Tuning an antibody Fv against ribosomal protein L17

The starting design was an antibody Fv set against a mostly helical face of 50S ribosomal protein L17 from Candidatus Niyogibacteria. All structures here were computed rather than measured, as was every judgment of whether a change strengthened, weakened or preserved binding.

Target sequence: MRHRKKGRKFGRVRKTRKAFLKSVLRSFVERGKIETTLARAKTVGSLAEKLVTKAKKGGLSKRREIMFWLTPSQTSKILEISQAFKNRRGGYTRITRTRRREHDKAEMAILEFVK

Starting design: VH: EVQLQESGPSLVKPSQTLSLTCSVTGDYELFRSYSWIRKFPGNKLEYMGYISYSGNANYHPSLKSRISITRDTSKNQYYLQLNSVTTEDTATYYCARYPPVYWGQGTSVTVSS VL: DIVLTQSPATLSVTPGDSVSLSCRASQSLMGFLHWYQQKSHESPRLLIKYVSELASGIPSRFSGSGSGTDFTLSINSVETEDFGMYFCQQIIELLSTFGGGTKLEIK

Folding the sequences together gives this model.
């Protein structure tokens, strides 16, 4: 829970972070598996699982909520992905720690949809 | 390159079950779903249903009482069964990668005595 | 069911003409519509994704437009290879539907 830090500027910094988060999430939905920092994997994984839950519920309202994050083609993809989890309640993604990135020592992980 | 090929009988008698096979090669996507679609004489297309990667099938309501879509993942084959056929089921049957991006050649099926 | 109505049913043109094919939906599709071409004795071919996005390998003379319930496929300067059937498909639902088709034929 790194979302509220003392001294963090709101506005432009928050908008830039949200745009970056959308980009990582979109890449994950398209590829089904990404390598990123552990912190990003946790955040994107949680968001992806929420989108799968919305896709399972269906309806135009949920479709609009998904499309806040995803393009039309990616929305179709998450709807397709959700059919694989029709009989499952949560736990749609998995995070596996891999290595530390050499230049900045960031803890890296693989985020993927479970099979 | 994803390739799909339909196979099965070209002639089926009324009241019998139509059984078709879709053989798939070259599809390496993680979440692969496949559809059955048919084209009637007169050029009308009907989306019959699909089967998801996990084996969950969904059918168009008009066919739900007599359609079954199944698979054998070890053979990478997808199957259509349509029970209690009539002459109105005469059509060209296609399998396709969902949503239809890749289509098979189609197989023509006539329902006749 | 979402009904897609294509018009005209048949469109007769001379090669070099520019044409527009209509698809109307019984309810808003939110941009979830595809266009297909099917020539005689061939399988359908995806032309346009999500109203206006050209599919891979499709010539730029094809374009799509529209929103809500009204959609148009345009062919700028029809070539002889373009004659055949054209279908729209709604993909807003996982169990989708197709339009009735427009036959593009030589005058």
């Amino acid at each position: 829970m790194r979302h509220r830090k003392k001294g963090r500027k709101f506005g432009r910094v928050r908008k830039t972070r949200k745009a970056f988060l959308k980009s990582v999430l979109r890449s994950f939905v398209e590829r089904g598996k990404i390598e990123t920092t552990l912190a990003r994997a946790k955040t994107v994984g949680s968001l992806a699982e929420k989108l799968v839950t919305k896709a399972k519920k269906g309806g135009l309202s949920k479709r609009r909520e998904i499309m806040f994050w995803l393009t039309p083609s990616q929305t179709s993809k998450i709807l397709e992905i959700s059919q694989a989890f029709k009989n499952r309640r949560g736990g749609y993604t998995r995070i596996t720690r891999t290595r530390r990135r050499e230049h900045d020592k960031a803890e890296m992980a693989i985020l993927e949809f479970v099979k | 390159e994803v390739q799909l090929q339909e196979s099965g009988p070209s002639l089926v008698k009324p009241s019998q079950t139509l059984s078709l096979t879709c053989s798939v090669t070259g599809d390496y996507e993680l979440f692969r779903s496949y559809s059955w679609i048919r084209k009637f004489p007169g050029n009308k297309l009907e989306y019959m249903g699909y089967i998801s990667y996990s084996g969950n099938a969904n059918y168009h309501p008009s066919l739900k009482s007599r359609i079954s879509i199944t698979r054998d993942t070890s053979k990478n084959q997808y199957y259509l069964q349509l029970n209690s056929v009539t002459t109105e089921d005469t059509a060209t049957y296609y399998c396709a990668r969902y949503p239809p991006v890749y289509w098979g050649q189609g197989t023509s099926v006539t329902v006749s005595s | 069911d979402i009904v897609l109505t294509q018009s005209p049913a048949t469109l007769s043109v001379t090669p070099g003409d520019s044409v527009s094919l209509s698809c109307r939906a019984s309810q808003s599709l939110m941009g979830f519509l595809h266009w297909y071409q099917q020539k005689s004795h061939e399988s359908p071919r995806l032309l346009i994704k999500y109203v206006s996005e050209l599919a891979s390998g499709i010539p730029s003379r094809f374009s799509g437009s529209g929103s809500g319930t009204d959609f148009t496929l345009s062919i700028n300067s029809v070539e002889t290879e373009d004659f055949g059937m054209y279908f729209c498909q709604q993909i807003i639902e996982l169990l989708s539907t197709f339009g009735g088709g427009t036959k593009l034929e030589i005058k």

Residues are numbered sequentially along each chain, not by an antibody scheme. The heavy chain sat over target K77 to F85. Heavy F31 lay against a largely hydrophobic patch of target I81, A84, F85 and F113, while heavy E29 and R97 formed salt bridges with target K77 and E80, respectively. The light chain mainly covered target R63 to S76, using light M30, F32, Y50 and I92.

Variant 1. Upon the heavy S33T change, the complex was predicted to form more readily. Serine at this CDR-H1 position had rested against target E80 and hydrogen-bonded to it through both backbone and side chain. Threonine did the same, so the contacts alone did not explain the gain. Its extra methyl group may have steadied the hydroxyl beside the carboxylate. This variant became the parent.

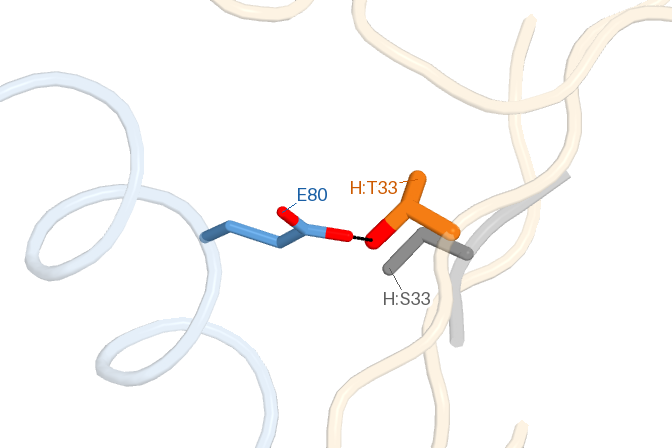
Heavy S33T beside target E80, with the old side chain in gray, the new one in orange and target residues in blue. Here and below, any dashes link polar atoms that lie close in one sampled model; the text counts only contacts that most of the models share.

Variant 2. Light I92F, in CDR-L3, was an affinity-enhancing change in the models. Isoleucine had offered a backbone hydrogen bond to target R63. Phenylalanine kept it and also lay against target L60 and R63, while heavy Y50 settled against target Q83. A flat ring plausibly suited the greasy surface formed by a leucine and the long stem of an arginine. The change was carried forward.

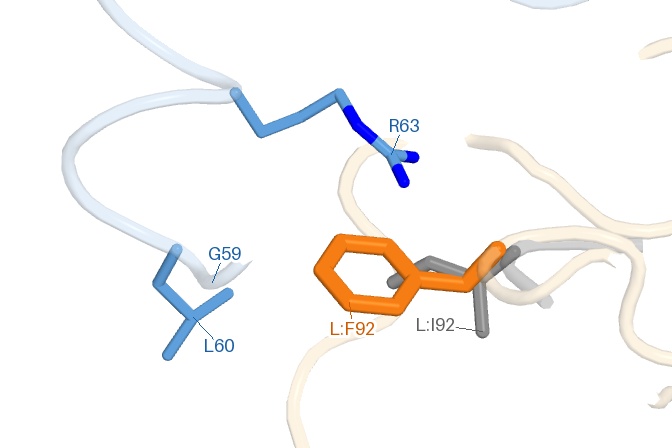
Light I92F with target G59, L60 and R63.

Variant 3. When light Y50S was introduced into the parent, predicted binding declined sharply. The CDR-L2 tyrosine had covered target P72 and S73 and hydrogen-bonded to target S76, whereas serine only grazed P72. Farther off, heavy Y50 lost its hold on target Q83, and heavy F31 lost target F85. Serine has a hydroxyl too, but apparently lacked the reach to deliver it. The tyrosine stayed.

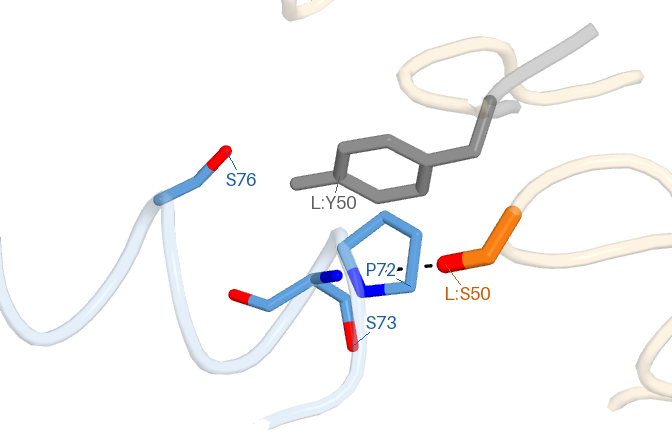
Light Y50S with target P72, S73 and S76.

Variant 4. With heavy P99L and light M30L together, computed binding improved on the parent. The CDR-H3 proline had made no lasting contact, but leucine reached target S76 and K77. In CDR-L1, the other new leucine kept methionine's contacts with target L60, R63 and R64 and added M67. Both changes put more nonpolar surface against the target, a likely source of the gain, though neither could be credited alone. Both entered the parent.

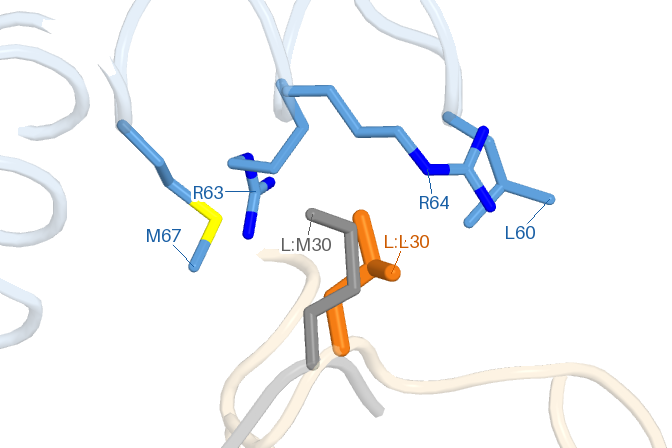
Light M30L among target L60, R63, R64 and M67.

Variant 5. After light F32W, the modelled complex formed less readily. Phenylalanine had nestled among target R63, M67, P72 and T75. Tryptophan kept those neighbors and even added a hydrogen bond to target S76, so the contacts gave no clear reason for the loss. The larger ring may have fitted less comfortably. The parent kept its phenylalanine.

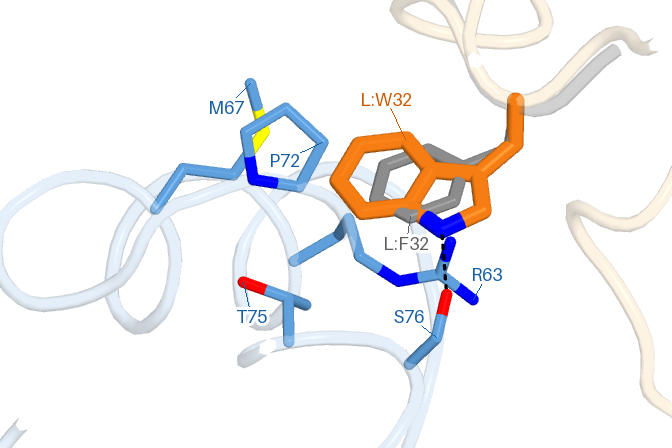
Light F32W with target R63, M67, P72, T75 and S76.

Variant 6. The pairing of heavy T33A and heavy L99G was predicted to reduce affinity. Alanine gave up threonine's hydrogen bonding to target E80 and scarcely reached it, and glycine lost leucine's contacts with target S76 and K77. The salt bridge from heavy R97 to target E80 also disappeared, and heavy F31 shifted, losing its backbone hydrogen bond to target K77. Trimming these side chains probably loosened the grip on this helix, though the blame could not be divided. Neither change was kept.

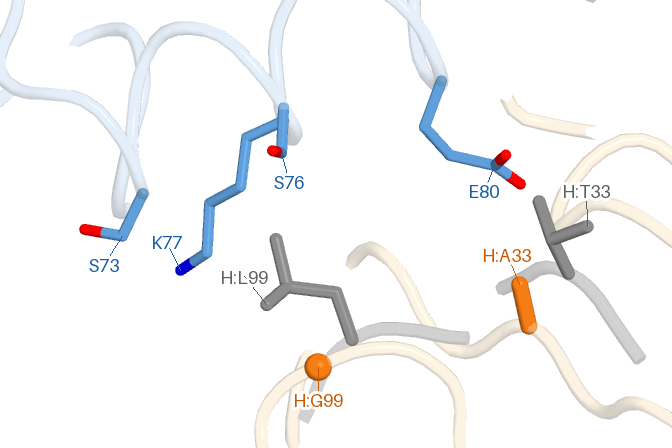
Heavy T33A and L99G with target S73, S76, K77 and E80.

Variant 7. When heavy L30V was made in the parent, predicted binding held steady. Leucine and valine both leaned on K115, the target's last residue, suggesting that a shorter aliphatic side chain sufficed at this edge of the site. The parent was unchanged.

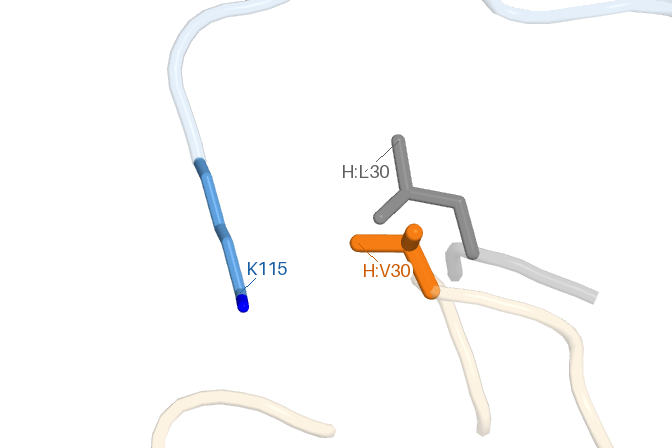
Heavy L30V beside target K115.

Variant 8. For light Y50T, computed binding deteriorated greatly relative to the parent. Threonine still rested against target P72, but tyrosine's contact with target S73 and hydrogen bond to S76 were gone. Touching the proline with a short side chain was evidently not enough, and the change was dropped.

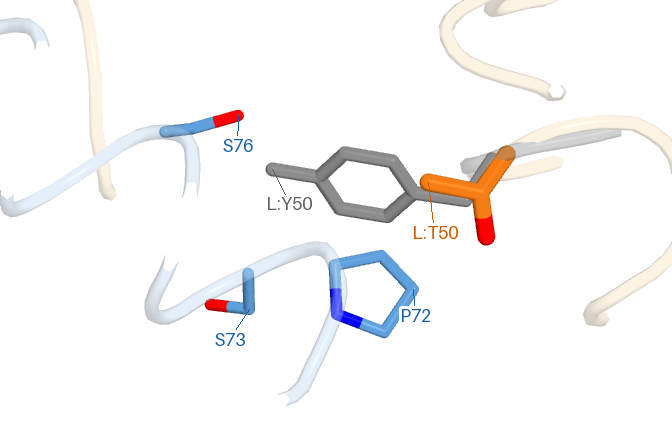
Light Y50T with target P72, S73 and S76.

Variant 9. Upon heavy N56Q, the complex was expected to form about as readily as before. The CDR-H2 asparagine had hydrogen-bonded to the backbone of target Q83, while the longer glutamine only brushed target Q83 and K86. The salt bridges from heavy E29 and R97 vanished too. These polar links may have been worth little, as often happens where water competes for them. The parent stood.

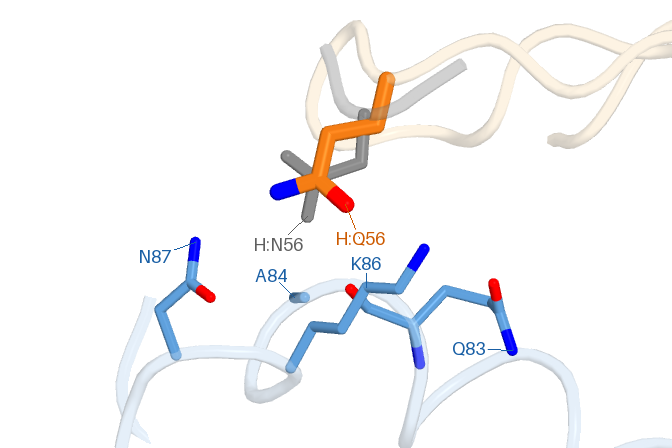
Heavy N56Q near target Q83, A84, K86 and N87.

Variant 10. Heavy R32N with light F92W was an affinity-neutral combination in the models. Arginine and asparagine alike only skimmed target E80. Tryptophan preserved phenylalanine's contacts with target L60 and R63, including the backbone hydrogen bond, and extended to G59. Light L94 gained contact with target E80, while the heavy E29 and R97 salt bridges were lost. There seemed to be room for a larger ring, though gains and losses may have cancelled. Neither change was adopted.

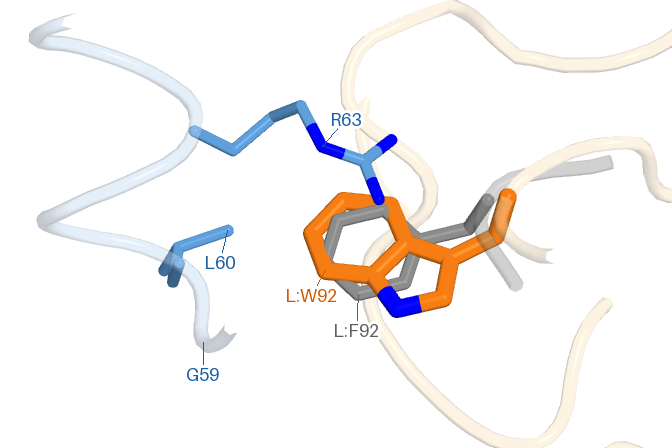
Light F92W with target G59, L60 and R63.

Variant 11. When heavy T33W and heavy S52I were introduced, predicted binding declined. Tryptophan lay against target E80 without threonine's hydrogen bonding. Isoleucine pressed against target Q83 and A84, where serine had only grazed Q83. Meanwhile, heavy Y98 lost target S76 and E80, and heavy F31 lost its backbone hydrogen bond to target K77. Bulk beside E80 may have displaced these neighbors, although the two changes were not separated. Both were discarded.

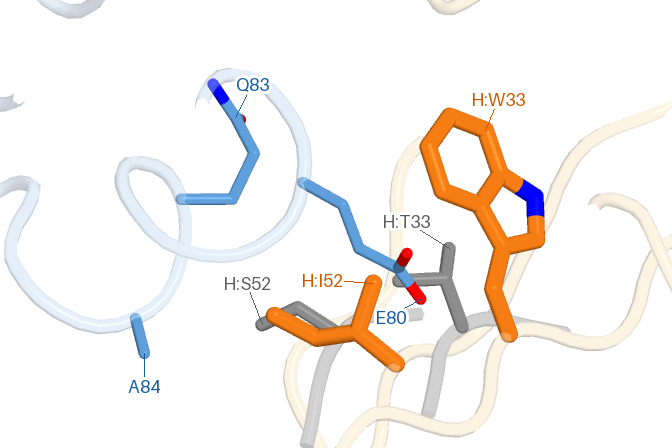
Heavy T33W and S52I with target E80, Q83 and A84.

Variant 12. For heavy Y50S combined with light L94R, modelled binding was weaker than the parent's. The heavy-chain tyrosine had hydrogen-bonded to target Q83 and lain against it, whereas serine made no lasting contact. Arginine kept leucine's contact with target Q83 and added a hydrogen bond, but lost target L79 and brought positive charge close to target K86. Lost packing, charge repulsion or both could have been responsible. The parent was retained.

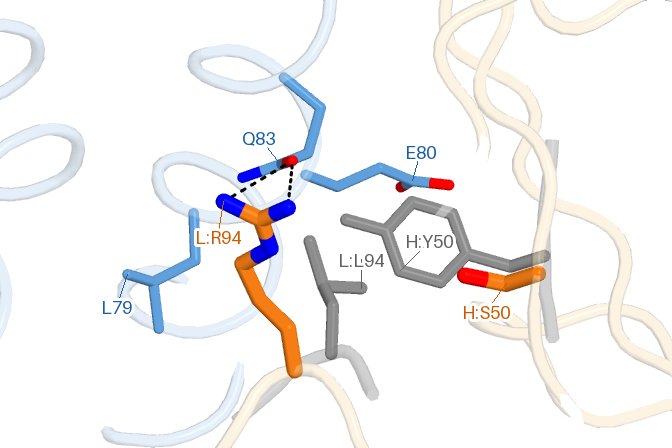
Heavy Y50S and light L94R with target L79, E80 and Q83.

Variant 13. With heavy L99W, the computed complex formed about as readily as the parent's. Tryptophan traded leucine's contacts with target S76 and K77 for one with S73, and heavy S52 moved against target Q83. The position seemed to accept different ways of laying a hydrophobic side chain along the helix. Leucine stayed.

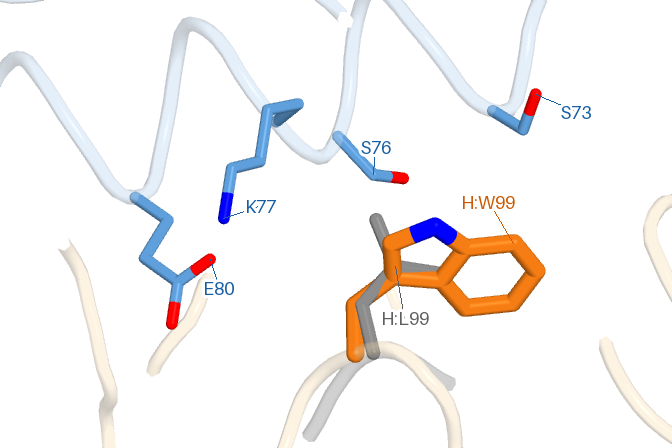
Heavy L99W with target S73, S76, K77 and E80.

Variant 14. Together, heavy L30M and heavy R32E were predicted to be affinity-neutral. Methionine only brushed target R31, G32 and K115, where leucine had rested on K115. Glutamate, like arginine, hardly reached target E80, perhaps explaining why reversing the charge carried no evident cost. The heavy E29 and R97 salt bridges were again lost. Neither change was carried forward.

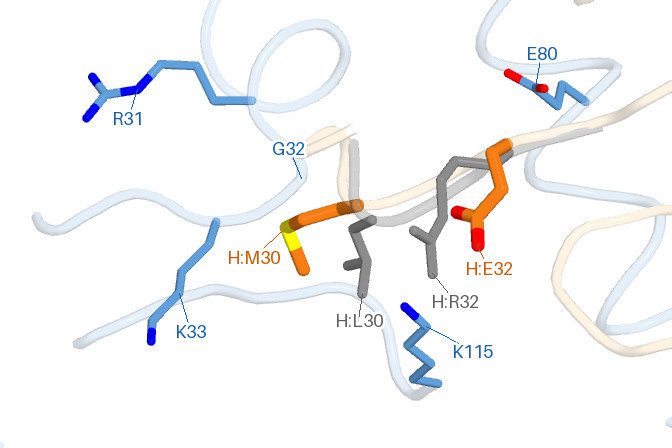
Heavy L30M and R32E with target R31, G32, K33, E80 and K115.

Variant 15. When light Y50A was introduced, predicted binding fell steeply. Alanine kept contact with target P72 but lost S73 and the hydrogen bond to S76. As with serine and threonine, a small side chain apparently could not span this stretch of the target. The parent kept its tyrosine.

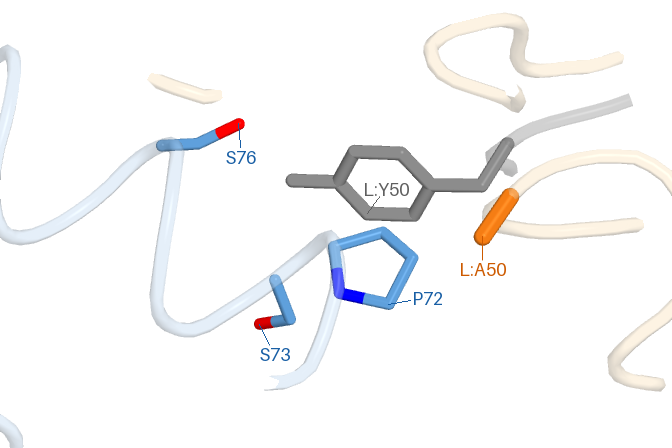
Light Y50A with target P72, S73 and S76.

The best design overall was variant 4, carrying heavy S33T and P99L with light M30L and I92F. It was predicted to bind far better than the starting design, and its interface was modelled with confidence.

Final design: VH: EVQLQESGPSLVKPSQTLSLTCSVTGDYELFRTYSWIRKFPGNKLEYMGYISYSGNANYHPSLKSRISITRDTSKNQYYLQLNSVTTEDTATYYCARYLPVYWGQGTSVTVSS VL: DIVLTQSPATLSVTPGDSVSLSCRASQSLLGFLHWYQQKSHESPRLLIKYVSELASGIPSRFSGSGSGTDFTLSINSVETEDFGMYFCQQIFELLSTFGGGTKLEIK

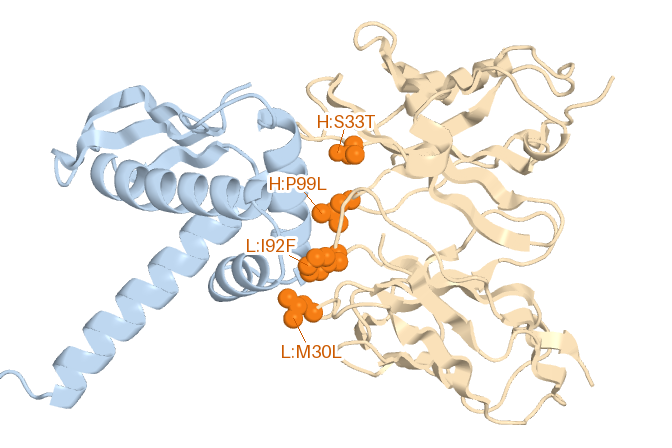
The whole final complex, with the target in pale blue, the binder in pale orange and side chains that differ from the start as orange spheres.

Against this target, the predictions most clearly favored keeping tyrosine at light 50, spanning target P72, S73 and S76. Around target L60, R63 and M67, they favored an aromatic ring at light 92 and phenylalanine over tryptophan at light 32. Beside target E80, they favored a small hydrogen-bonding side chain at heavy 33, with threonine ahead of serine. Leucines at light 30 and heavy 99 were favored as a pair, and heavy Y50 with light L94 suited target Q83. Heavy F31 covered the patch at target I81, A84 and F113 in the final model, but was never varied.

Heavy 30, 32 and 56 looked tolerant, and the salt bridges could be lost with little predicted cost. The main thing to avoid was a small side chain at light 50. On the weaker evidence of paired changes, the predictions also argued against alanine or tryptophan at heavy 33, glycine at heavy 99, serine at heavy 50, and positive charge at light 94 near target K86.